# Redesigning a nanobody against a DUF1934 protein

The target was a DUF1934 domain-containing protein from unclassified Bacillota.

Target sequence: MEFVTDGRLYFRNGAAYVVYEESGVSGMPSGKTVLKVKDDTVRMRRAGGEVNAELYFERGKRFSSTYDTPYGSMGVEVLTNLVENGLDTETGSGKISINYDVSLEGLAEGKNQLTIDIL

Starting nanobody, numbered sequentially along the chain rather than by an antibody scheme: QVQLQESGGGLVQAGGSLRLSCAASGRTDSINSMAWFRQTPGKEREFVAAINLSSGKTLYADSVKGRLTISRGNAKNTVSLQMNVLKPDDTAVYYCAALNLNIFFEWTYWGQGTQVTVSS

Co-folded model of the target and the binder:
């Protein structure tokens, strides 16, 4: 699945913040997403739509959280296989890649890769 | 890029049975799980049942356990909901939904719904 939108990029306290919104009109989930990227870690927060969630990605680490949905709270587990922070702080461009295993209460599970291209 | 089509709704007497079916078409290779939701007028949409298409693992709302059964259909990316011992309270529009594996696990695709009416 590929999604293109306008976003904002901020650098603060040794971290990069990527902020974007999704409308849900194109079949994508709606809401506001904030990524905090520091070194080779990513914290990702989603709010303002149907789902409210926070995820943390660091190579070799397991992260457990809950997703709040209109249909109830669901447990999520993420095991991060790899985080590649290719963001160039001088140009404000680059690619961030996250490879992870995920489980949502056994309903959805598998391997996934998230790639964010900042142009 | 995924279309969901429900079928099998209708009118049935209390105590009767009905089988709903839903087929996914389009770019279905990313669909991980499918589910049934239902909604009565003036109430919020309610989760009924879900099934992981790969593993066959199921999840049910407490209100329907033992009476409603979700299963994978014979055709690829098809699910059905077997509804037994139907009650007037089961009257609702039943929606099929599909979940692809994405970062936030939102039910991205929804069908148009099929009406189930249970008369006493």

Every structure and binding effect described here was computed, and none was measured.

## CDR3 near target N112

The first step was N102R, at a CDR3 asparagine that only grazed target N112. The prediction was that, should it be adopted, the target would be held about equally tightly. The arginine formed a salt bridge with target E22, but binder L101 lost contact with target G110, which may have offset any gain. The starting sequence remained the working design.

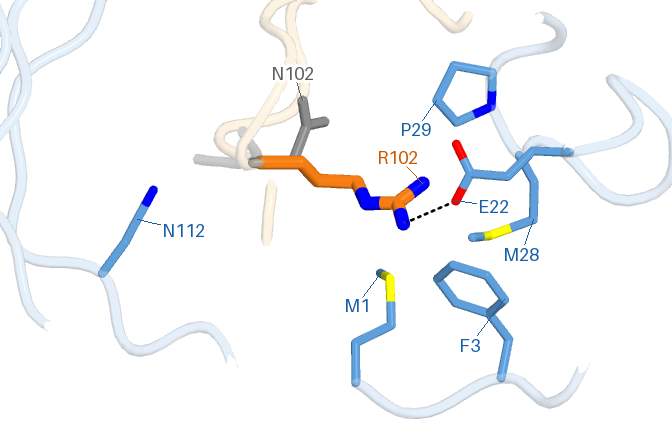
N102R is shown near target E22 and N112, with the old side chain gray, the new one orange and target residues blue. Dashes in these pictures mark polar contacts in a single prediction; the description keeps to bonds found in a majority of the models.

Next came L59K+L101T. In CDR2, L59 rested on target L107, while L101 in CDR3 lay against target V102, G110 and N112. With this pair, the modelled binder appeared to bind about as tightly, and neither replacement was kept. The lysine still touched target L107, reached M74 and E105, and formed a salt bridge with the latter, whereas the threonine only brushed target N112. A gain and a loss may have cancelled.

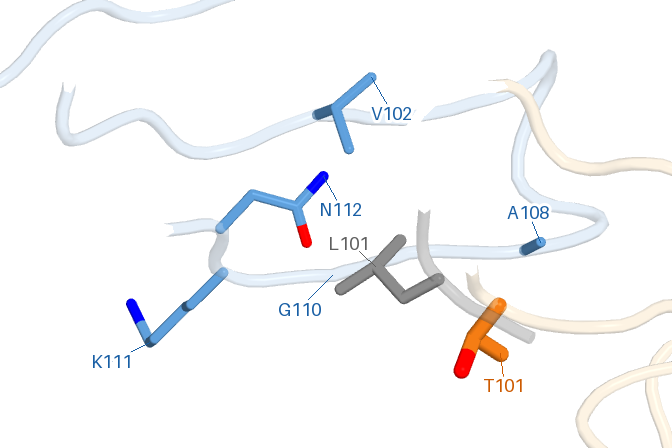
L101T is shown with target V102, G110 and N112.

## The CDR loops around target L107 and Y67

S33F+N52I replaced residues in CDR1 and CDR2 that both hydrogen-bonded to the backbone of target L107, with N52 also packing against it. This form was predicted to grip the target less tightly and was dropped. It had no reliable placement, so its contacts could not be read. Neither new side chain can hydrogen-bond, which plausibly left the target's backbone without its partners.

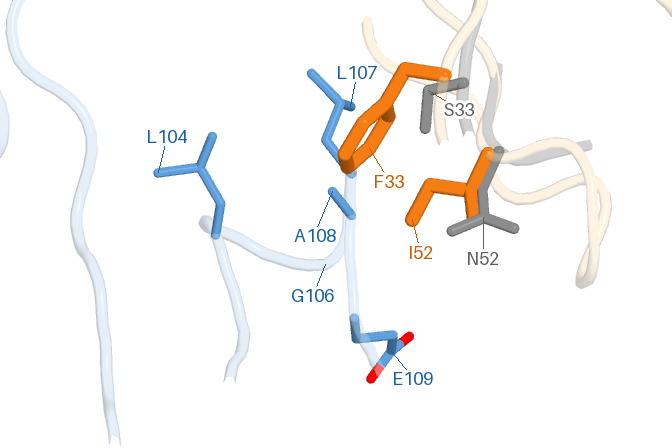
S33F+N52I is laid onto the earlier pose, beside target G106, L107 and A108.

L99R+I103V+F104I fell entirely within CDR3. L99 skimmed target L104 and A108; I103 packed against target M44, Y100 and L114, with a backbone hydrogen bond to Y67; and F104 contacted target T33, M44, R46 and Y67. The computed complex seemed more loosely bound, so the working design stood. The pose was uncertain, but shrinking two hydrophobic anchors and adding a charge near a nonpolar patch could each have hurt.

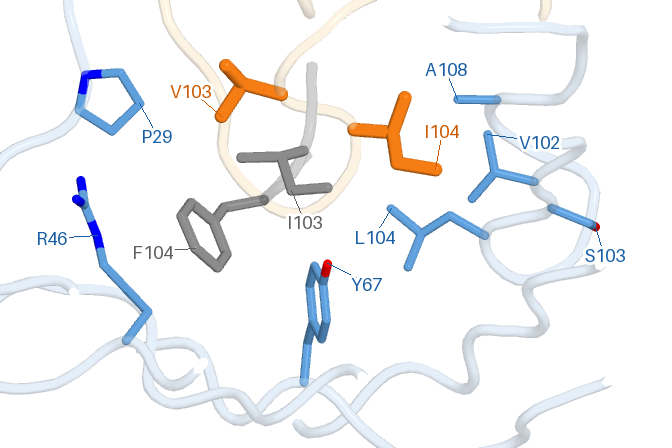
I103V and F104I are laid onto the earlier pose, with target R46, Y67 and V102.

In N32F+L99D+F105Y, the binder's N32 had touched target A108, L99 had skimmed target L104 and A108, and F105 had sat against target Y67, V102, L104 and A108. Swapping these in gave a weaker predicted binder, also discarded. Again there was no trustworthy pose. A carboxylate and a hydroxyl may have suited this greasy surface poorly, though no single replacement could be blamed.

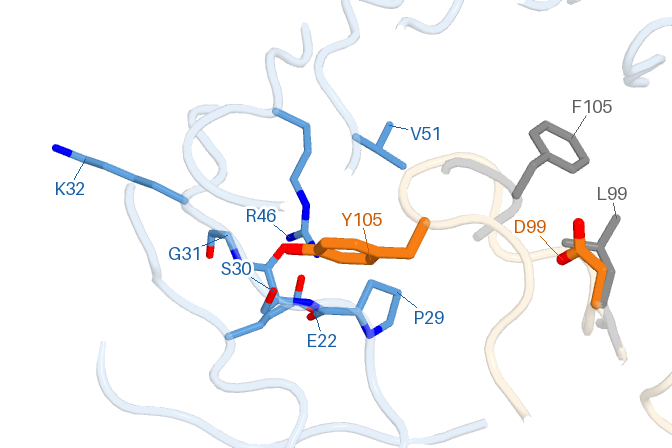
L99D and F105Y are laid onto the earlier pose, with target E22, P29, R46 and V51.

L59E changed only the CDR2 leucine resting on target L107. Were it adopted, the target was expected to be held more weakly, so leucine stayed. No convincing pose emerged. Lysine here had kept the packing and paired with target E105, so glutamate probably suffered from facing that same acid while offering less nonpolar surface.

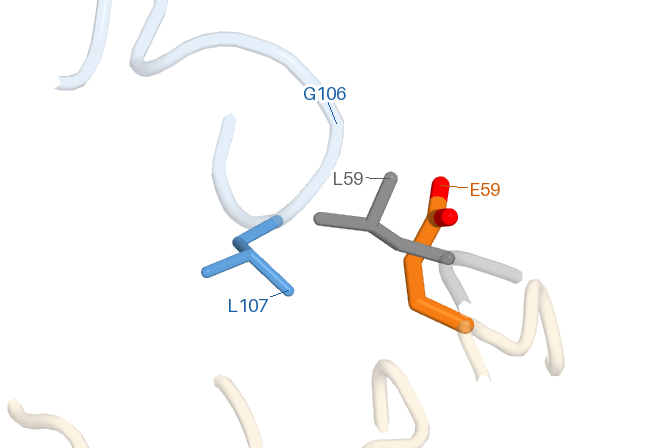
L59E is shown beside target G106 and L107.

N32K+K57F+F105I involved all three loops. N32 touched target A108, K57 touched target G106, and F105 lay against target Y67, V102, L104 and A108. With these replacements, the binder appeared in the model to bind more tightly, and it became the working design. The new lysine kept target A108, the phenylalanine covered target G106 and L107, and the isoleucine met target Y67, M74 and L104. Binder N52 also gained a hydrogen bond to the backbone of target G106. Fuller enclosure of this target loop was a plausible reason, but the three contributions were not separated.

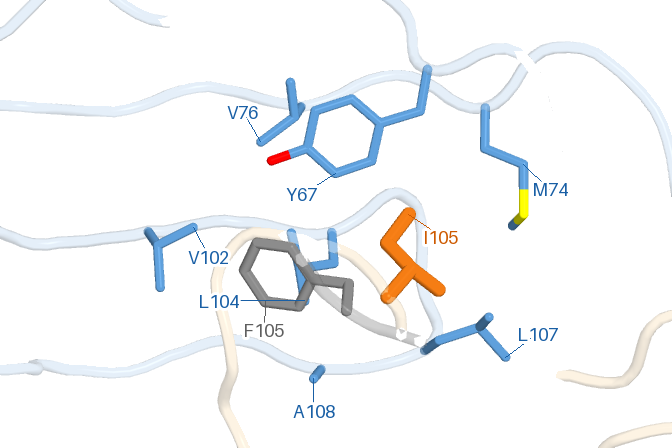
F105I is shown among target Y67, M74, V102 and L104.

## CDR3 and the target's sheet

E106P+T108D altered the far end of CDR3. E106 touched target V51 and formed a salt bridge with R46, but also sat close to the like charge of target E22; T108 just reached target M1. This form gripped the target more tightly in the prediction and was carried forward. The pose shifted, with the proline against target V51, Y67 and M74 and the aspartate making no lasting contact. Relief of charge repulsion and a stiffer loop may have outweighed the lost salt bridge, although an indirect effect of the aspartate remained possible.

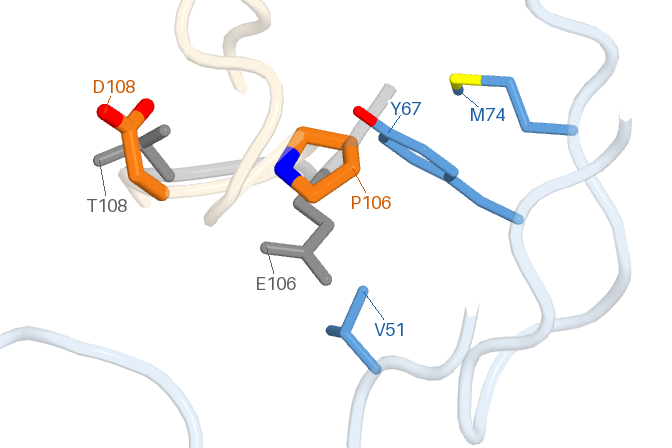
E106P+T108D is shown with target V51, Y67 and M74, the old binder laid onto the new pose.

Then came S33V+L99I+I103F. Binder S33 packed on target L107 and hydrogen-bonded to its backbone, L99 now contacted target M74, L104, L107 and A108, and I103 touched target Y100 while keeping its backbone bond to Y67. The predicted complex seemed more loosely bound, and the set was dropped. Valine lost the hydrogen bond, and isoleucine only grazed target L104. In a shifted pose, the phenylalanine met target M1 and M28, its backbone bonding to target Y100 and N112 instead. These new contacts apparently could not repay a looser hold around target L107.

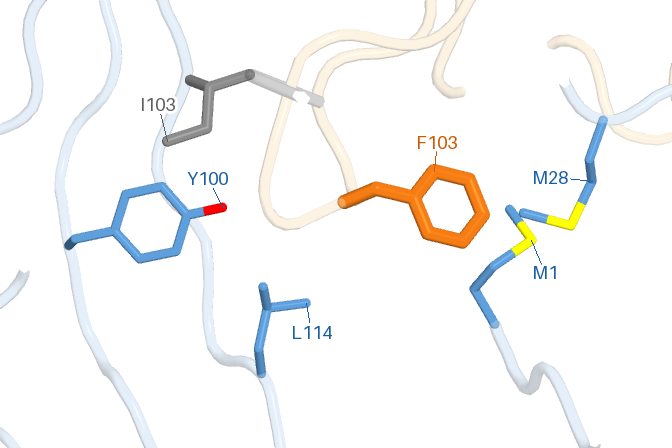
I103F is shown with target M1, M28, Y100 and L114, the old binder laid onto the new pose.

N100M replaced a CDR3 residue in only glancing contact with target L104 and A108. Swapping it in left predicted binding much like that of the working design, so it was not kept. Methionine was just as peripheral, suggesting that its extra hydrophobic length found nothing to fill.

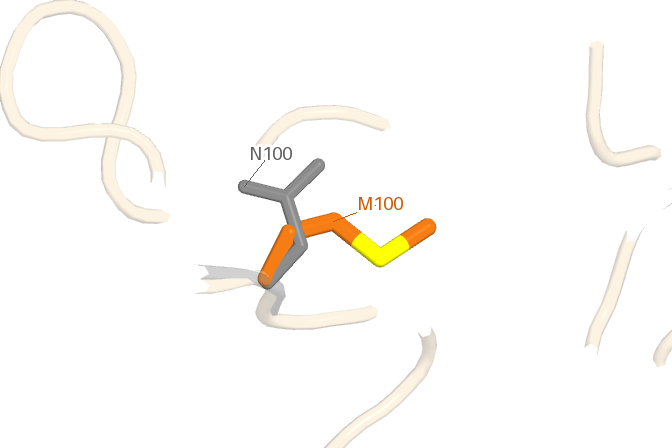
N100M is shown, with no target residue close enough to draw.

F104Y added a hydroxyl to the CDR3 ring that lay against target M28, M44 and L114. Should it be adopted, the calculation indicated, the target would be held more tightly, and it entered the working design. The tyrosine hydrogen-bonded to target Y20 and packed against target M1, F3, M28, P29, M44 and R46. This largely hydrophobic site offered a polar partner, so tyrosine probably gained an anchor while keeping the advantages of an aromatic ring.

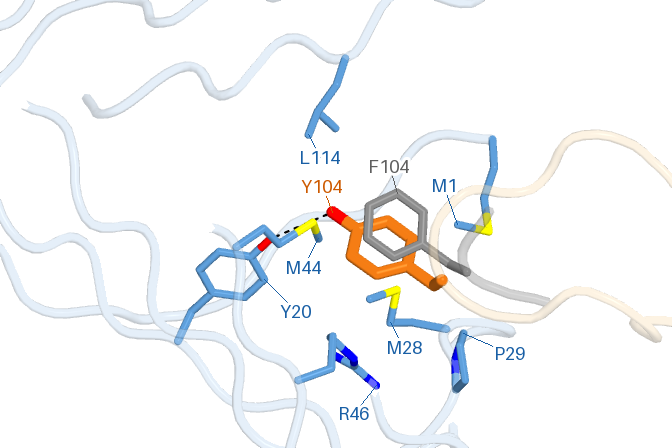
F104Y is shown among target Y20, M28, P29, M44 and R46.

## Contacts along target residues 104 to 112

S33D replaced the CDR1 serine that touched target L107 and hydrogen-bonded to its backbone. With it, the modelled binder appeared to bind far less tightly, and serine was retained. No dependable pose was found. Aspartate would bring a charge against a leucine and cannot ordinarily donate a hydrogen bond. Together with the phenylalanine and valine variants, this suggested a need for a small, neutral hydroxyl.

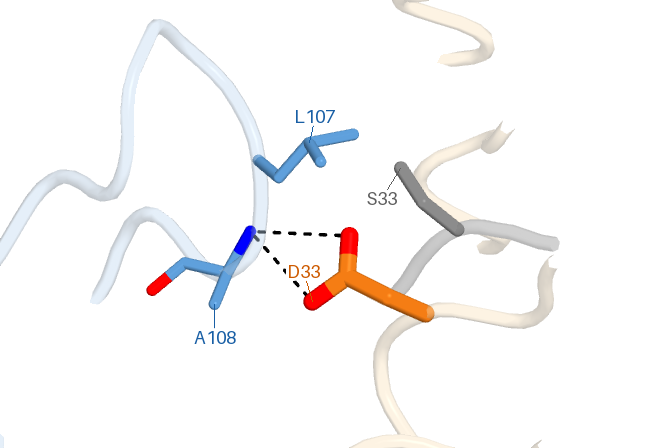
S33D is shown beside target L107 and A108.

L99F+L101N changed two CDR3 leucines. L99 contacted target M74, L104 and A108, while L101 lay along target V102, A108, E109 and G110, its backbone bonded to target N112. This form was predicted to grip far less tightly and was set aside. The phenylalanine lost target M74, the asparagine only skimmed target E109 and G110, and binder N52 let go of target L107. Poorer packing along this strand seemed to have loosened the neighboring CDR2 contact too.

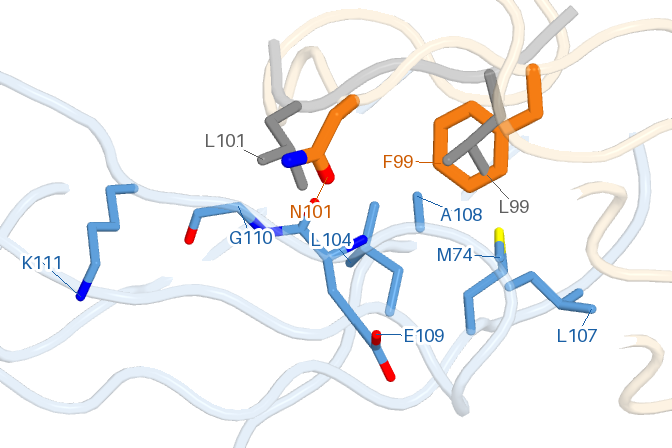
L99F+L101N is shown with target M74, L104, A108, E109 and G110.

In F57E+N102F+Y104F, the binder's F57 had covered target G106 and L107, N102 had grazed target M1 and Y67, and Y104 had occupied the site around target M28, M44 and R46, bonded to Y20. The computed complex seemed more loosely bound, leaving the working design unchanged. Glutamate scarcely reached the target loop, and the new ring at 102 touched target M1. The ring at 104 met target M44, R46, A53 and Y67 but lacked the bond to Y20. Undoing the earlier tyrosine gain probably contributed, as may the uncovering of target L107.

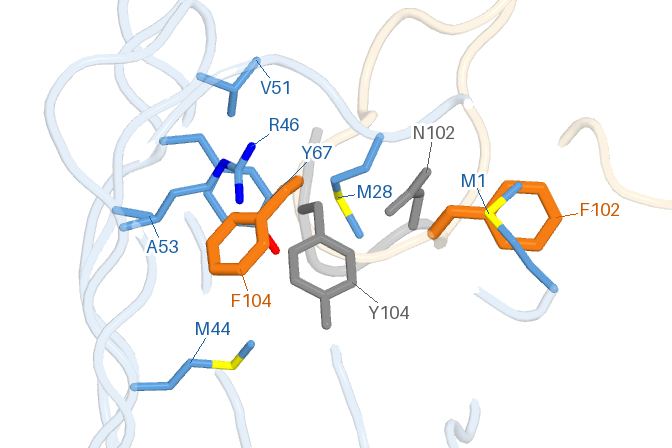
N102F and Y104F are shown with target M1, M28, M44, R46 and Y67.

L101R singled out the leucine lying along target V102 and A108 to G110, with its backbone bond to target N112. Swapping in arginine gave a weaker predicted binder, which was not kept. The arginine found no stable contact, despite the acidic target E109 nearby, and binder N52 lost its bond to target L107. Leucine's fit evidently mattered in this pose, although threonine had been tolerated alongside L59K in the starting design.

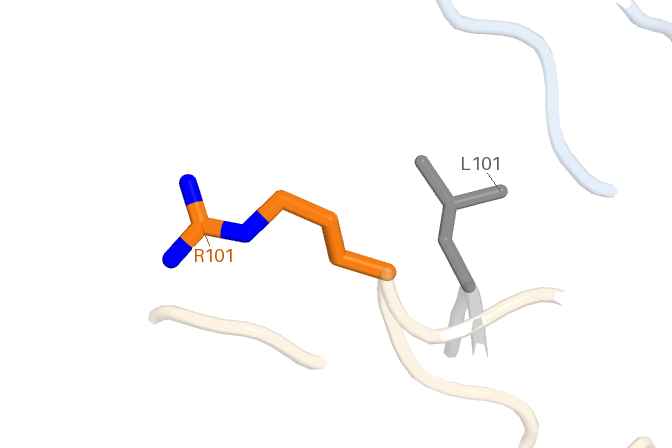
L101R is shown with the old binder laid onto the new pose and no target residue close enough to draw.

## CDR3 positions 100 to 104

N100T changed a binder residue that only brushed target L104. Should it be adopted, the target was predicted to be held far more tightly, and this became the working design. Threonine itself touched no more than asparagine had, so its own contacts did not explain the result. Further along, binder I103 gained target F57, while binder Y104 packed against target Y20 and gained a backbone hydrogen bond with R46. The short, branched threonine may have favored a better-seated loop in a way that flexible methionine had not.

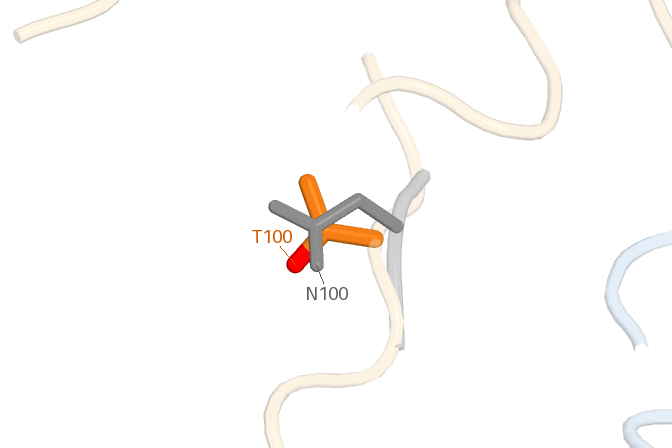
N100T is shown, with no target residue near enough to draw.

L101F+I103F put rings at two aliphatic positions. Binder L101 still lay along target V102 and A108 to G110, and I103 sat against target M44, L55, F57 and Y100, its backbone bonded to Y67. With this pair, the binder appeared in the model to bind far less tightly, and it was dropped. The ring at 101 kept only target G110. The one at 103 retained the backbone bond but moved to target V102 and L104. The rings were probably too bulky or too flat for these sites.

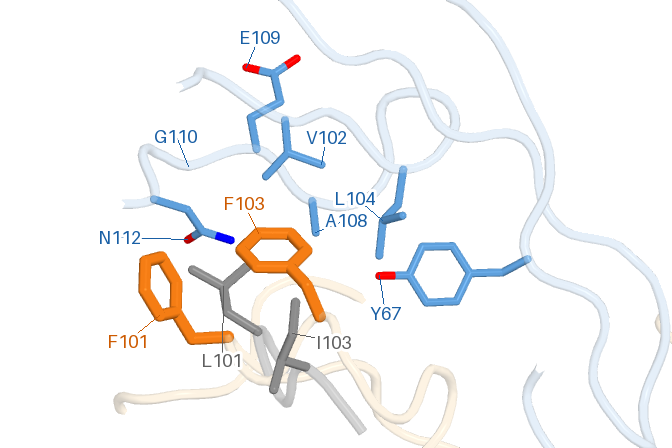
L101F+I103F is shown with target Y67, V102, L104 and G110, the old binder laid onto the new pose.

N102V replaced the CDR3 asparagine that now rested on target M1. This form had a far weaker predicted grip, so asparagine stayed. Valine also touched target M1, so the local contact offered no explanation, but binder L99 lost target M74 and L107. Branching next to the backbone may have distorted the loop, which would fit the earlier tolerance of arginine, unbranched at that point.

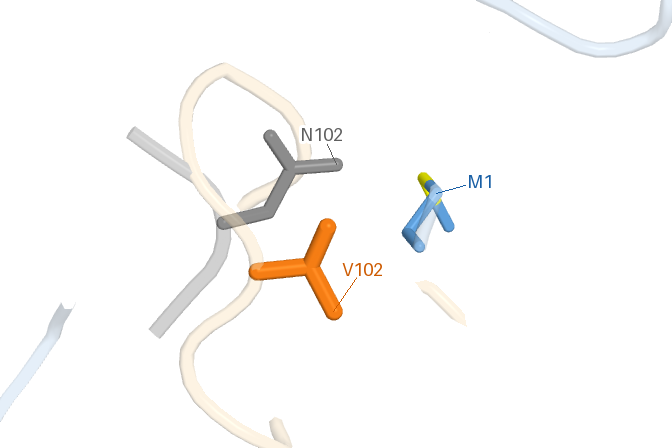
N102V is shown beside target M1.

L101I+I103L+Y104E involved three close-packed CDR3 residues. L101 lined target V102 and A108 to G110, I103 met target M44, L55, F57 and Y100, and Y104 packed among target M1, F3, Y20, M28, M44 and R46, hydrogen-bonding to Y20 and R46. The predicted complex seemed far more loosely bound, and the set was discarded. Isoleucine kept only target E109 and G110, while leucine packed on target Y100 and V102 and left the other hydrophobic partners. Glutamate touched target P29 and formed a salt bridge with R46, apparently a poor exchange for the ring, though the two isomer swaps may have shared the cost.

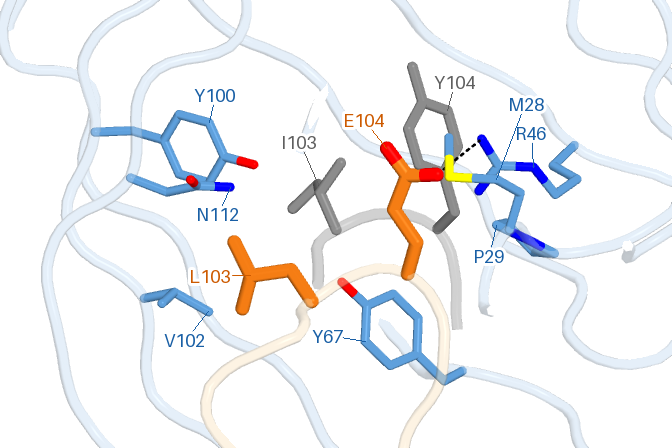
I103L and Y104E are shown with target P29, R46, Y67, Y100 and V102.

## What the target asks of a binder

The best design overall carried N32K+K57F+N100T+F104Y+F105I+E106P+T108D. It was predicted to bind far more tightly than the start, with a confidently modelled interface.

Final sequence: QVQLQESGGGLVQAGGSLRLSCAASGRTDSIKSMAWFRQTPGKEREFVAAINLSSGFTLYADSVKGRLTISRGNAKNTVSLQMNVLKPDDTAVYYCAALTLNIYIPWDYWGQGTQVTVSS

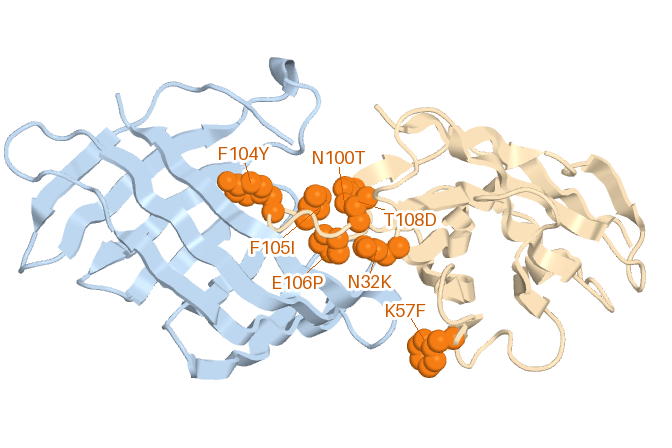
The final complex is shown with the target pale blue, the binder pale orange and side chains that differ from the start as orange spheres.

The predictions favored a closely fitted, mostly hydrophobic CDR3. Binder 104 did best as tyrosine, packed by target M28, M44 and R46 and bonded to Y20. Binder 101 suited leucine, along the strand at target G110, and binder 103 suited isoleucine, against target M44, L55, F57 and Y100. Binder L99, I105 and P106 extended the nonpolar surface, though their individual roles were never isolated. Threonine was favored at binder 100 and asparagine over valine at 102, possibly through loop shape.

The other focus was target L107. Here the predictions favored binder S33 and N52 as small hydrogen-bonding partners for the target's backbone, with binder F57 and L59 supplying nonpolar cover. Binder F37, W107 and W110, never varied, packed against target Y71.

The predictions argued against acids at binder 33 or 59, arginine at 101 and, from combined replacements, reshaping the side chains at 99, 101 and 103. No variant that added a salt bridge improved predicted binding, while one that gave up a salt bridge did. Snug nonpolar packing with well-placed neutral hydrogen bonds was what the models rewarded.